# Mutating a minibinder against a helix-turn-helix regulator

The target is a helix-turn-helix transcriptional regulator from Bacteroidota.

Target sequence: MKLNNPDLKNDKKQTTSGKKESCTKIIQPVQDALYVLSGKWKLPIIISLTYGNKRFSQMAREIPKITDRMLAKELRELEINQLVKRKVYDSIPVMVEYSLTEYGKTLNPAIDELYKWGVQHRKKIIGKD

Starting minibinder: MSYVVKYSKAELRELLENAKPGYATEEQRALIEKAIAEAPDDTVDPDDDLRDIVGLVAVGVPN

Folding the sequences together gives this model.
């Protein structure tokens, strides 16, 4: 008699619940990522910092339409979430730089994929009719 | 589009009052106080160095 029978596939039914749980397992982490990156400004700030460490005034000039108040608020949230850090240089005048943390840099591949898709999407909407 | 940046003195004073210690040094905070004192009207026109220091203080304001 077979002890390890292909019939175990039949006993191990593929249930609709299992597939629904599998879908939910994908949706939740994607929603968690979107929550962390929510708002108009977090991704633009992170993208600015992938190009190098920046002074507050540099980011304020690079990011269209951001106000100083909003930039400060977003930097605080990114710092609390450990995505951004600041470094104070002992110089005259004192210089402060913001940079991505090592954890913040782990967003780079995801941002690159969003960029690639955005290029494709923009071509679909603008360039082809 | 970037416009000329101006701060109100009231905004700067509020930032100085509400910011947590440890974000800006007392020397950096004093530069903001000096800018407030020297401005001829109720606004301050910052250069980039002052803007950076005000930004650092503003990051220190809890929500």
């Amino acid at each position: 008699m077979k002890l390890n029978n292909p019939d175990l596939k039949n006993d191990k039914k593929q249930t609709t619940s299992g597939k629904k749980e599998s879908c939910t397992k994908i949706i939740q982490p994607v929603q968690d990522a979107l929550y962390v990156l929510s708002g108009k400004w977090k991704l633009p700030i992170i993208i600015s910092l992938t190009y190098g460490n920046k002074r507050f005034s540099q980011m304020a000039r690079e990011i269209p339409k951001i106000t100083d108040r909003m930039l400060a608020k977003e930097l605080r949230e990114l710092e609390i979430n450990q995505l951004v850090k600041r470094k104070v240089y002992d110089s005259i005048p004192v210089m402060v730089e913001y940079s991505l943390t090592e954890y913040g840099k782990t967003l780079n591949p995801a941002i690159d994929e969003l960029y690639k898709w955005g290029v494709q999407h923009r071509k679909k909407i603008i360039g082809k009719d | 589009m970037s416009y000329v940046v101006k701060y109100s003195k009231a905004e700067l004073r509020e930032l100085l009052e509400n910011a947590k210690p440890g974000y800006a040094t007392e020397e950096q905070r004093a530069l903001i106080e000096k800018a407030i004192a020297e401005a001829p009207d109720d606004t301050v026109d910052p250069d980039d160095d002052l803007r950076d220091i005000v930004g650092l203080v503003a990051v220190g304001v809890p929500n």

Every structure and outcome reported here comes from computational prediction, not from measurement.

## 1. Binder Arg51 and Gly55

The starting design is the first parent. In helix 3, phenylalanine goes in place of Arg51, which forms a salt bridge with target Asp68, and tyrosine in place of Gly55, which grazes target Phe56, Ala72 and Tyr98. Predicted affinity falls sharply, and no reliable complex emerges. The lost charge pair or crowding at position 55 could be responsible.

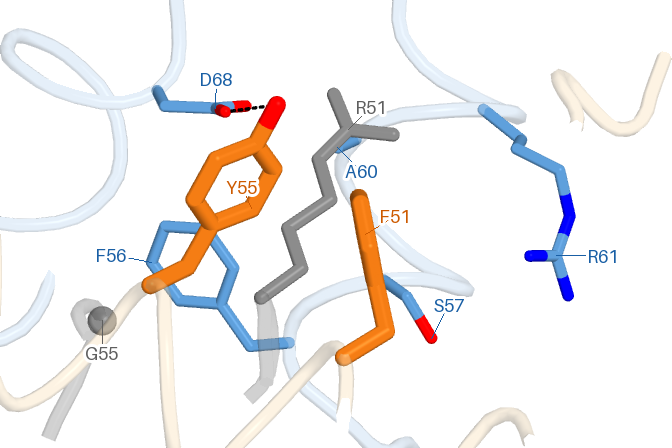
Phenylalanine in place of Arg51 and tyrosine in place of Gly55 near target Phe56 and Asp68, with old side chains gray, new ones orange and target residues blue. In every panel, a dashed line is a polar contact in that particular model; the text counts only contacts that most of the models share.

## 2. Binder Tyr7, Asp52 and Leu56

This step puts serine in place of Tyr7, arginine in place of Asp52 and phenylalanine in place of Leu56. On the target, Tyr7 hydrogen-bonds to Asp68, Asp52 binds Arg55 and Ser57, and Leu56 rests on Val96. The combination is computed to be strongly unfavorable, leaving the pose uncertain. Arg52 would plausibly repel target Arg55.

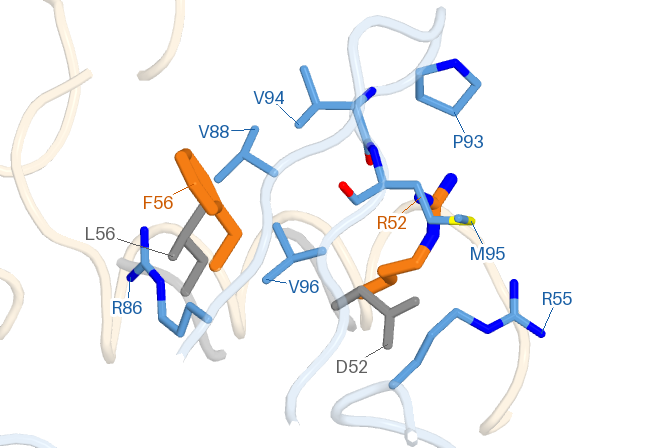
Arginine in place of Asp52 and phenylalanine in place of Leu56, near target Arg55 and Val96.

## 3. Binder Tyr23, Arg51 and Val59

Aspartate goes in place of Tyr23, a loop residue touching target Arg76 and Arg86, with tyrosine in place of Arg51 and tryptophan in place of Val59. The valine sits against target Ala72, Leu75 and Arg76. This is a much poorer predicted binder, with no dependable placement. Tryptophan may be too large for the valine's site, and the Arg51 salt bridge is again removed.

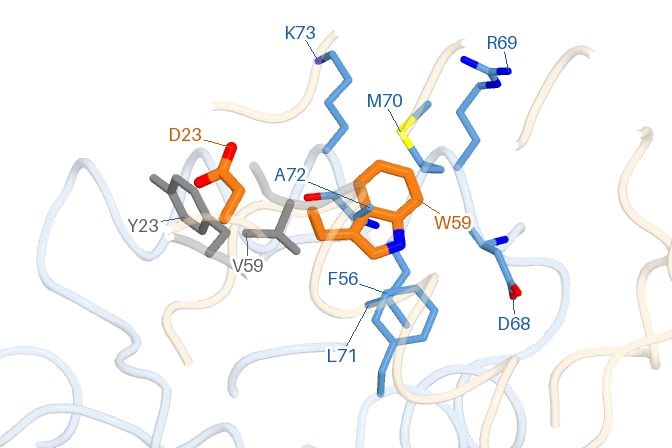
Tryptophan in place of Val59 and aspartate in place of Tyr23, overlaid on the parent's pose with target Phe56, Arg69 and Ala72.

## 4. Binder Glu11, Gly22 and Gly55

The mutations are leucine in place of Glu11, which pairs with target Arg69 from helix 1, aspartate in place of Gly22, which skims target Arg86, and valine in place of Gly55. Predicted affinity falls steeply, and the model cannot settle on a complex. As in step 1, position 55 may lack room for a side chain.

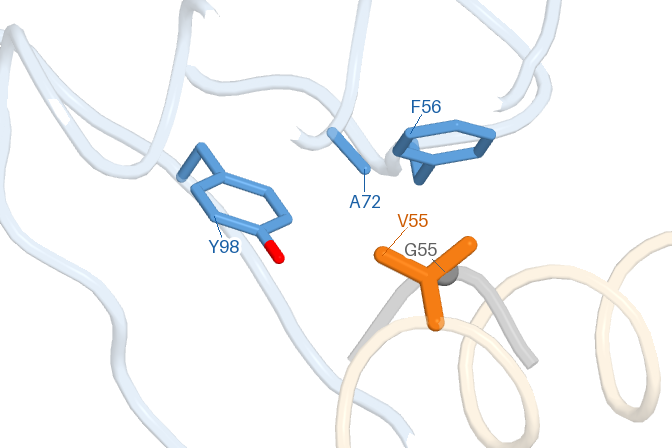
Valine in place of Gly55, near target Phe56, Ala72 and Tyr98.

## 5. Binder Arg51, Asp52 and Val61

Valine in place of Arg51 and alanine in place of Asp52 come with serine in place of Val61, whose backbone hydrogen-bonds to target Arg76. The result is computed to be highly unfavorable, without a trustworthy pose. Removing adjacent salt bridges to target Asp68 and Arg55 probably weakens the hold of helix 3.

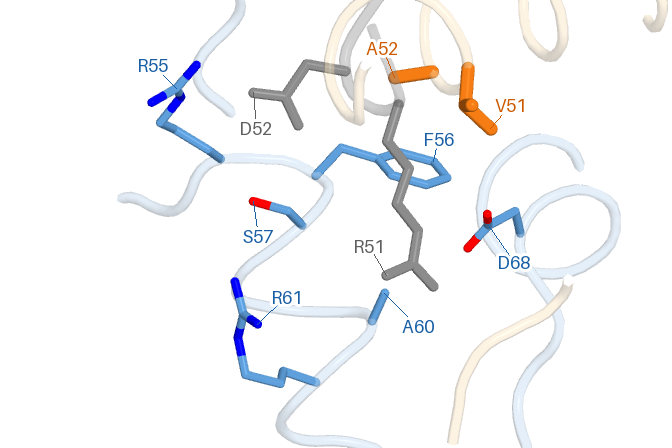
Valine in place of Arg51 and alanine in place of Asp52, near target Arg55, Ser57 and Asp68.

## 6. Binder Asp52 and Val61

Here glutamine stands in place of Asp52, the partner of target Arg55 and Ser57, and aspartate in place of Val61, beside target Arg76. Predicted affinity falls a long way, and the docking is unresolved. Glutamine can hydrogen-bond but is longer and neutral, so position 52 may need a short acid.

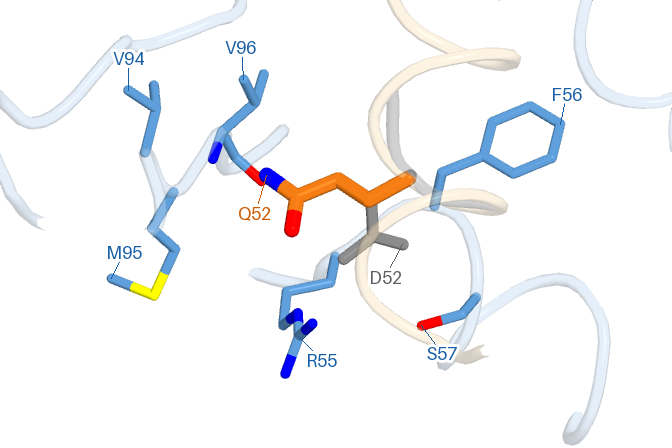
Glutamine in place of Asp52, overlaid on the parent's pose near target Arg55 and Ser57.

## 7. Binder Tyr7, Tyr23 and Asp49

This variant has lysine in place of Tyr7, which contacts target Asp68, arginine in place of Tyr23, and valine in place of Asp49, which touches target Arg55 and Pro93. It is a far poorer predicted binder, with no credible pose. Added positive charge may suit this arginine-rich surface badly, particularly beside target Arg76 and Arg86.

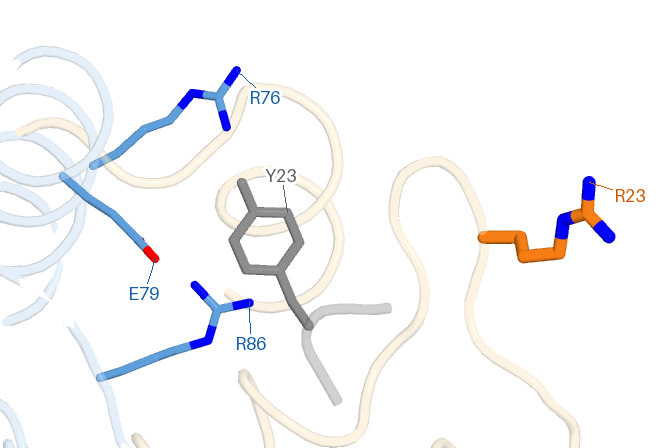
Arginine in place of Tyr23, overlaid on the parent's pose near target Arg76, Glu79 and Arg86.

## 8. Binder Asp48, Val59 and Pro62

Glutamate goes in place of Asp48, which contacts target Ser57 and Arg61, and also in place of Val59, with leucine in place of Pro62, at the edge of target Arg76. Predicted affinity falls. Glu48 adds a salt bridge to target Arg55. Glu59 bonds to target Arg86 and Tyr98 but leaves Leu75 and approaches the like charge of Glu79. The new bonds may not repay the lost nonpolar packing. The starting design remains the parent.

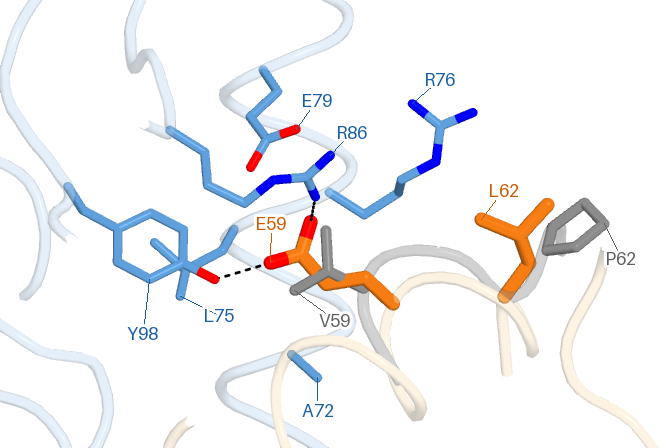
Glutamate in place of Val59 and leucine in place of Pro62, near target Leu75, Glu79 and Arg86.

## 9. Binder Asp49, Arg51 and Ala58

Helix 3 receives phenylalanine in place of Asp49, tyrosine in place of Arg51 and valine in place of Ala58. The old residues meet target Arg55, Asp68 and, lightly, Ala72, respectively. The set is computed to be very unfavorable and yields no convincing complex. Trading charge pairs for bulk is a likely cause.

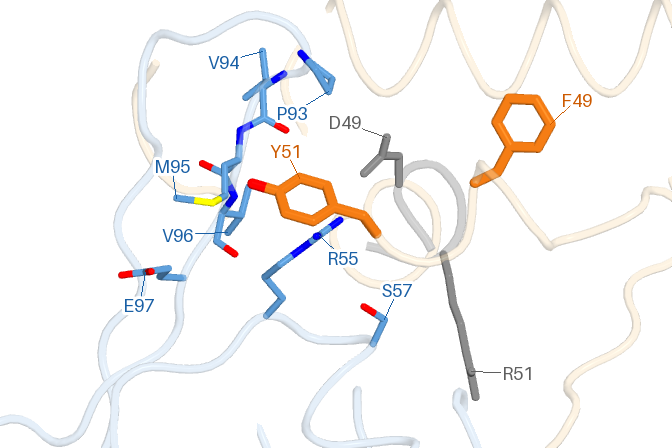
Tyrosine in place of Arg51 and phenylalanine in place of Asp49, overlaid on the parent's pose near target Arg55 and Pro93.

## 10. Binder Glu11, Leu56 and Ala58

This step puts phenylalanine in place of Glu11, asparagine in place of Leu56 and glycine in place of Ala58, at contacts with target Arg69, Val96 and Ala72, respectively. Predicted affinity rises, and the variant becomes the parent. Phe11 lies against target Arg69, possibly as a cation–π pair, while Asn56 keeps the Val96 contact and hydrogen-bonds to target Arg86. Binder Glu27 also reaches target Pro93 and Val94. Any of these could contribute.

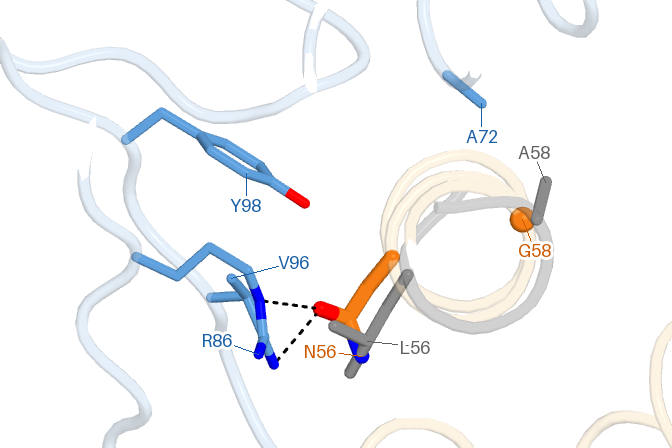
Asparagine in place of Leu56 and glycine in place of Ala58, near target Ala72, Arg86 and Val96.

## 11. Binder Ile53, Asn56 and Val59

Threonine goes in place of Ile53, which has no persistent target contact, serine in place of Asn56, and phenylalanine in place of Val59, now also touching target Tyr98. The variant is a much poorer predicted binder and cannot be placed reliably. A ring may overfill site 59, and serine may fall short of target Arg86.

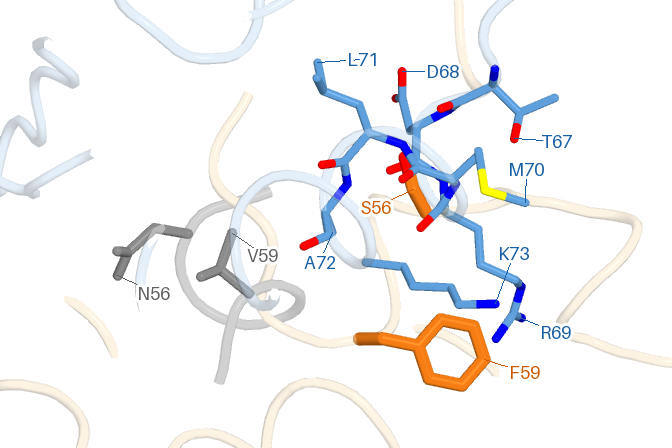
Phenylalanine in place of Val59 and serine in place of Asn56, overlaid on the parent's pose with target Asp68, Arg69 and Ala72.

## 12. Binder Lys20, Asn56 and Val59

Glycine in place of Lys20, which lies against target Arg76, accompanies leucine in place of Asn56 and alanine in place of Val59. Predicted affinity falls sharply. Gly20 makes no lasting contact, Leu56 touches target Arg86 without a hydrogen bond, and Ala59 only brushes target Arg76 and Arg86. Alanine probably underfills the valine's site.

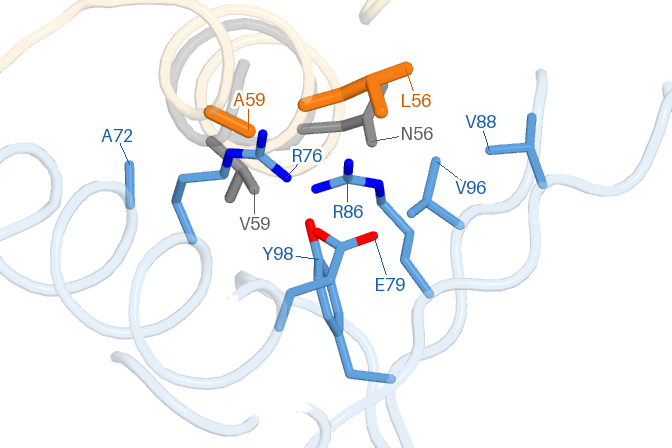
Alanine in place of Val59 and leucine in place of Asn56, near target Ala72, Arg76 and Arg86.

## 13. Binder Asp48, Asp52 and Asn56

Tryptophan goes in place of both Asp48 and Asp52, with glutamine in place of Asn56. These residues bond to target Arg61, Arg55 and Arg86, respectively. The change is computed to be strongly unfavorable, and the binding mode is uncertain. Bulky neutral rings seem poor substitutes for the paired acids.

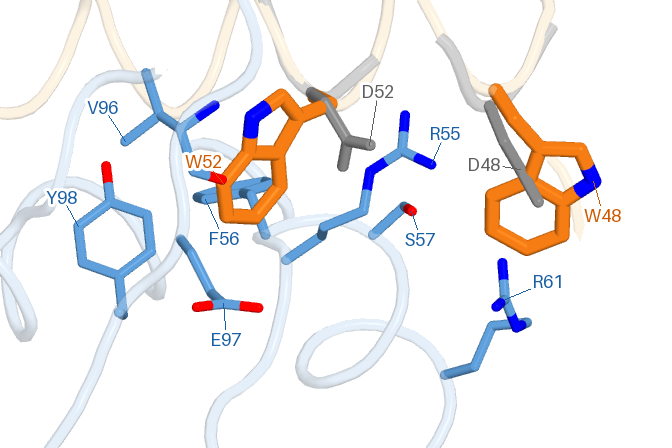
Tryptophan in place of Asp52 and Asp48, overlaid on the parent's pose near target Arg55, Ser57 and Arg61.

## 14. Binder Ala39 and Gly58

The mutations are serine in place of Ala39, a loop residue without stable target contacts, and alanine in place of Gly58, which grazes target Ala72. This is a better predicted binder and becomes the parent. Neither residue gains a contact, and the bonds from binder Asp49 to target Arg55 and binder Asn56 to target Arg86 disappear. Contacts do not explain the gain, though restoring alanine may steady helix 3.

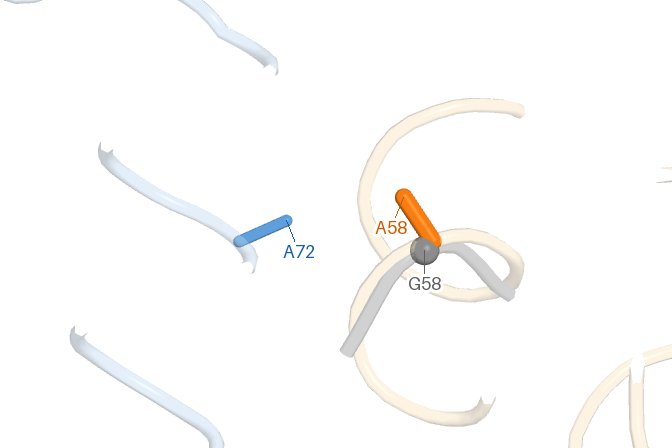
Alanine in place of Gly58, beside target Ala72.

## 15. Binder Tyr3, Gly60 and Asn63

Arginine goes in place of Tyr3, glutamine in place of Gly60 and glutamine in place of Asn63. Tyr3 skims target Lys65, Asn63 skims target Lys73 and Arg76, and Gly60 has no regular partner. Predicted affinity rises, and all three mutations carry forward. Arg3 hydrogen-bonds to the backbone of target Ala60 and Ile66. Gln60 rests on target Arg86 and binds target Arg76 through its own backbone, while Gln63 stays peripheral. Binder Val59 also reaches target Phe56. Added anchoring near both ends of the chain may explain the gain.

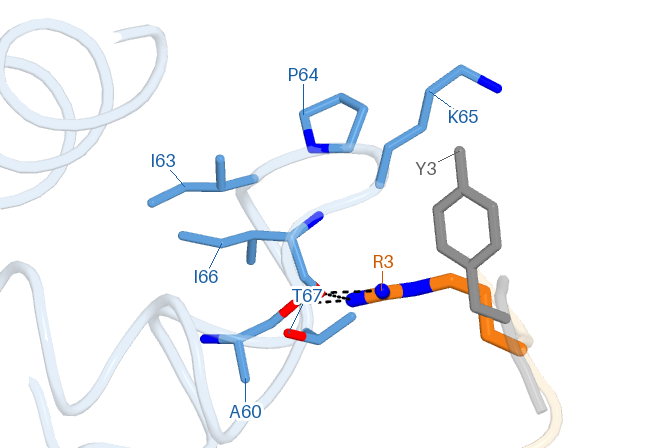
Arginine in place of Tyr3, near target Ala60, Lys65 and Ile66.

## 16. Binder Val59 and Val61

This step tries leucine in place of Val59, which now contacts target Phe56, Ala72, Leu75, Arg76 and Tyr98, and alanine in place of Val61, which grazes target Arg76. Predicted affinity falls steeply. Leu59 keeps most neighbors but loses target Phe56 and a backbone hydrogen bond to target Arg76, which bonds to Ala61 instead. Even a similar side chain may shift the helix end.

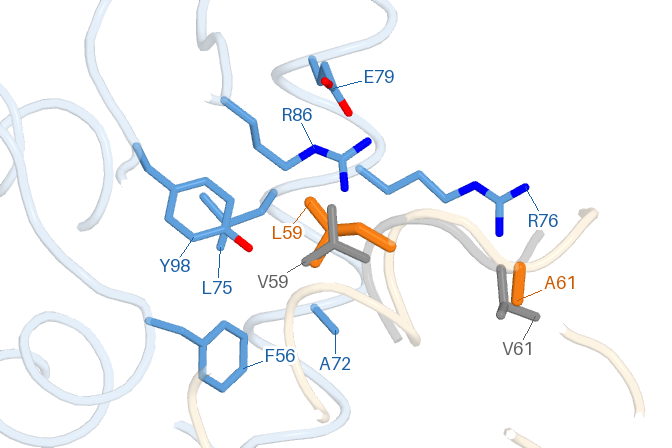
Leucine in place of Val59 and alanine in place of Val61, near target Phe56, Leu75 and Arg76.

## 17. Binder Phe11 and Asp48

Asparagine goes in place of Phe11, which lies on target Arg69, and alanine in place of Asp48, which pairs with target Arg61. The pair is computed to be highly unfavorable, with no secure pose. Losing either arginine contact could account for this.

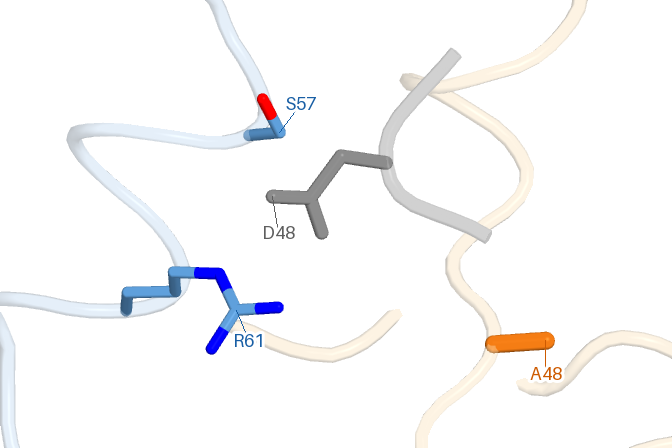
Alanine in place of Asp48, overlaid on the parent's pose near target Ser57 and Arg61.

## 18. Binder Leu31, Ile53 and Gln60

Methionine goes in place of Leu31 and phenylalanine in place of Ile53, both now against target Pro93, with histidine in place of Gln60, beside target Arg76 and Arg86. The result is a far poorer predicted binder. Met31 leaves the target, Phe53 stays on Pro93, and His60 hydrogen-bonds to Arg86. Binder positions 59 and 60 lose their backbone bonds to target Arg76, which may outweigh the new bond.

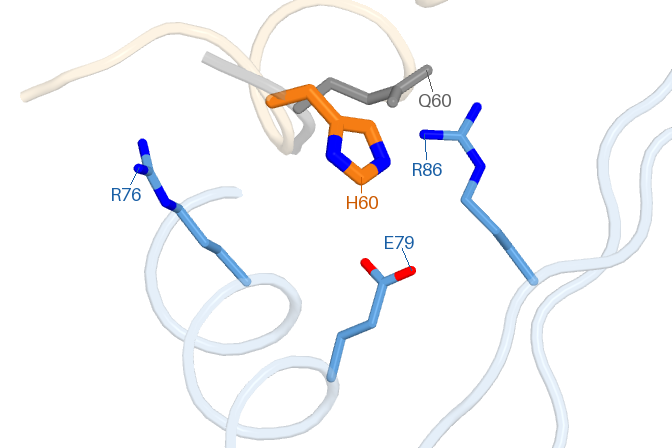
Histidine in place of Gln60, near target Arg76, Glu79 and Arg86.

## 19. Binder Phe11 and Glu27

This variant has methionine in place of Phe11, the partner of target Arg69, and arginine in place of Glu27, which rests on target Ile92 and Pro93 from helix 2. Predicted affinity falls sharply, leaving no reliable complex. Methionine may not replace a flat ring against arginine, though the charge reversal could equally be responsible.

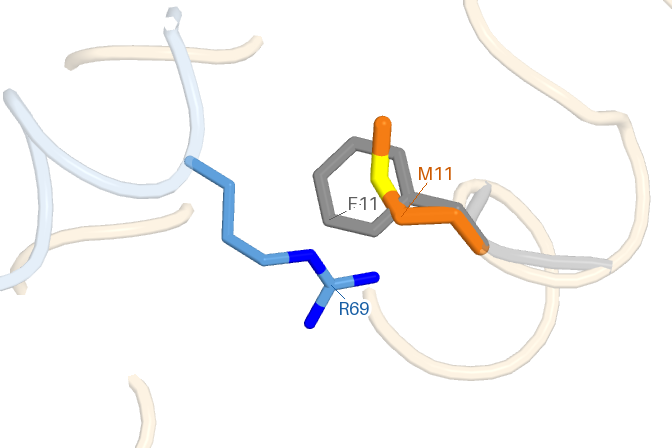
Methionine in place of Phe11, overlaid on the parent's pose beside target Arg69.

## What this target wants from a binder

The best design comes from step 15. It is a far better predicted binder than the start, with a confidently modelled interface, and carries Arg3, Phe11, Ser39, Asn56, Gln60 and Gln63.

Final sequence: MSRVVKYSKAFLRELLENAKPGYATEEQRALIEKAIAESPDDTVDPDDDLRDIVGNVAVQVPQ

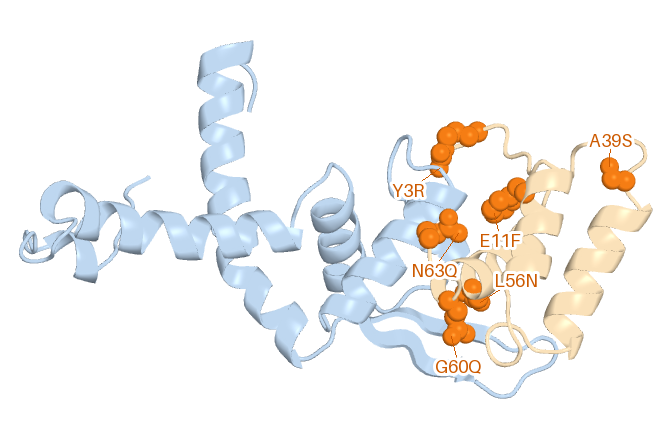
The final complex, with the target pale blue, the binder pale orange and side chains that differ from the start as orange spheres.

Mutations always came in groups, so preferences at single positions are inferences. The predictions favor an interface centered on binder helix 3, with short acids at 48 and 52 facing target Arg61, Arg55 and Ser57, and Arg51 pairing with target Asp68. Further along, they favor glycine at 55, alanine at 58 and asparagine at 56, against target Val96 and Tyr98. Valine suits position 59, among target Phe56, Ala72, Leu75 and Tyr98, with the backbone of binder residues 59 and 60 bonding to target Arg76.

Around this helix, the favored design sets Arg3 against target backbone, Tyr7 on target Asp68 and an aromatic ring at 11 on target Arg69. Binder Glu27, Leu31 and Ile53 pack around target Pro93.

The predictions argue against removing the charges at 48, 51 and 52, adding bulk at 55, or making 59 larger, smaller or charged. New polar bonds do not ensure higher predicted affinity when existing packing or backbone bonds are lost.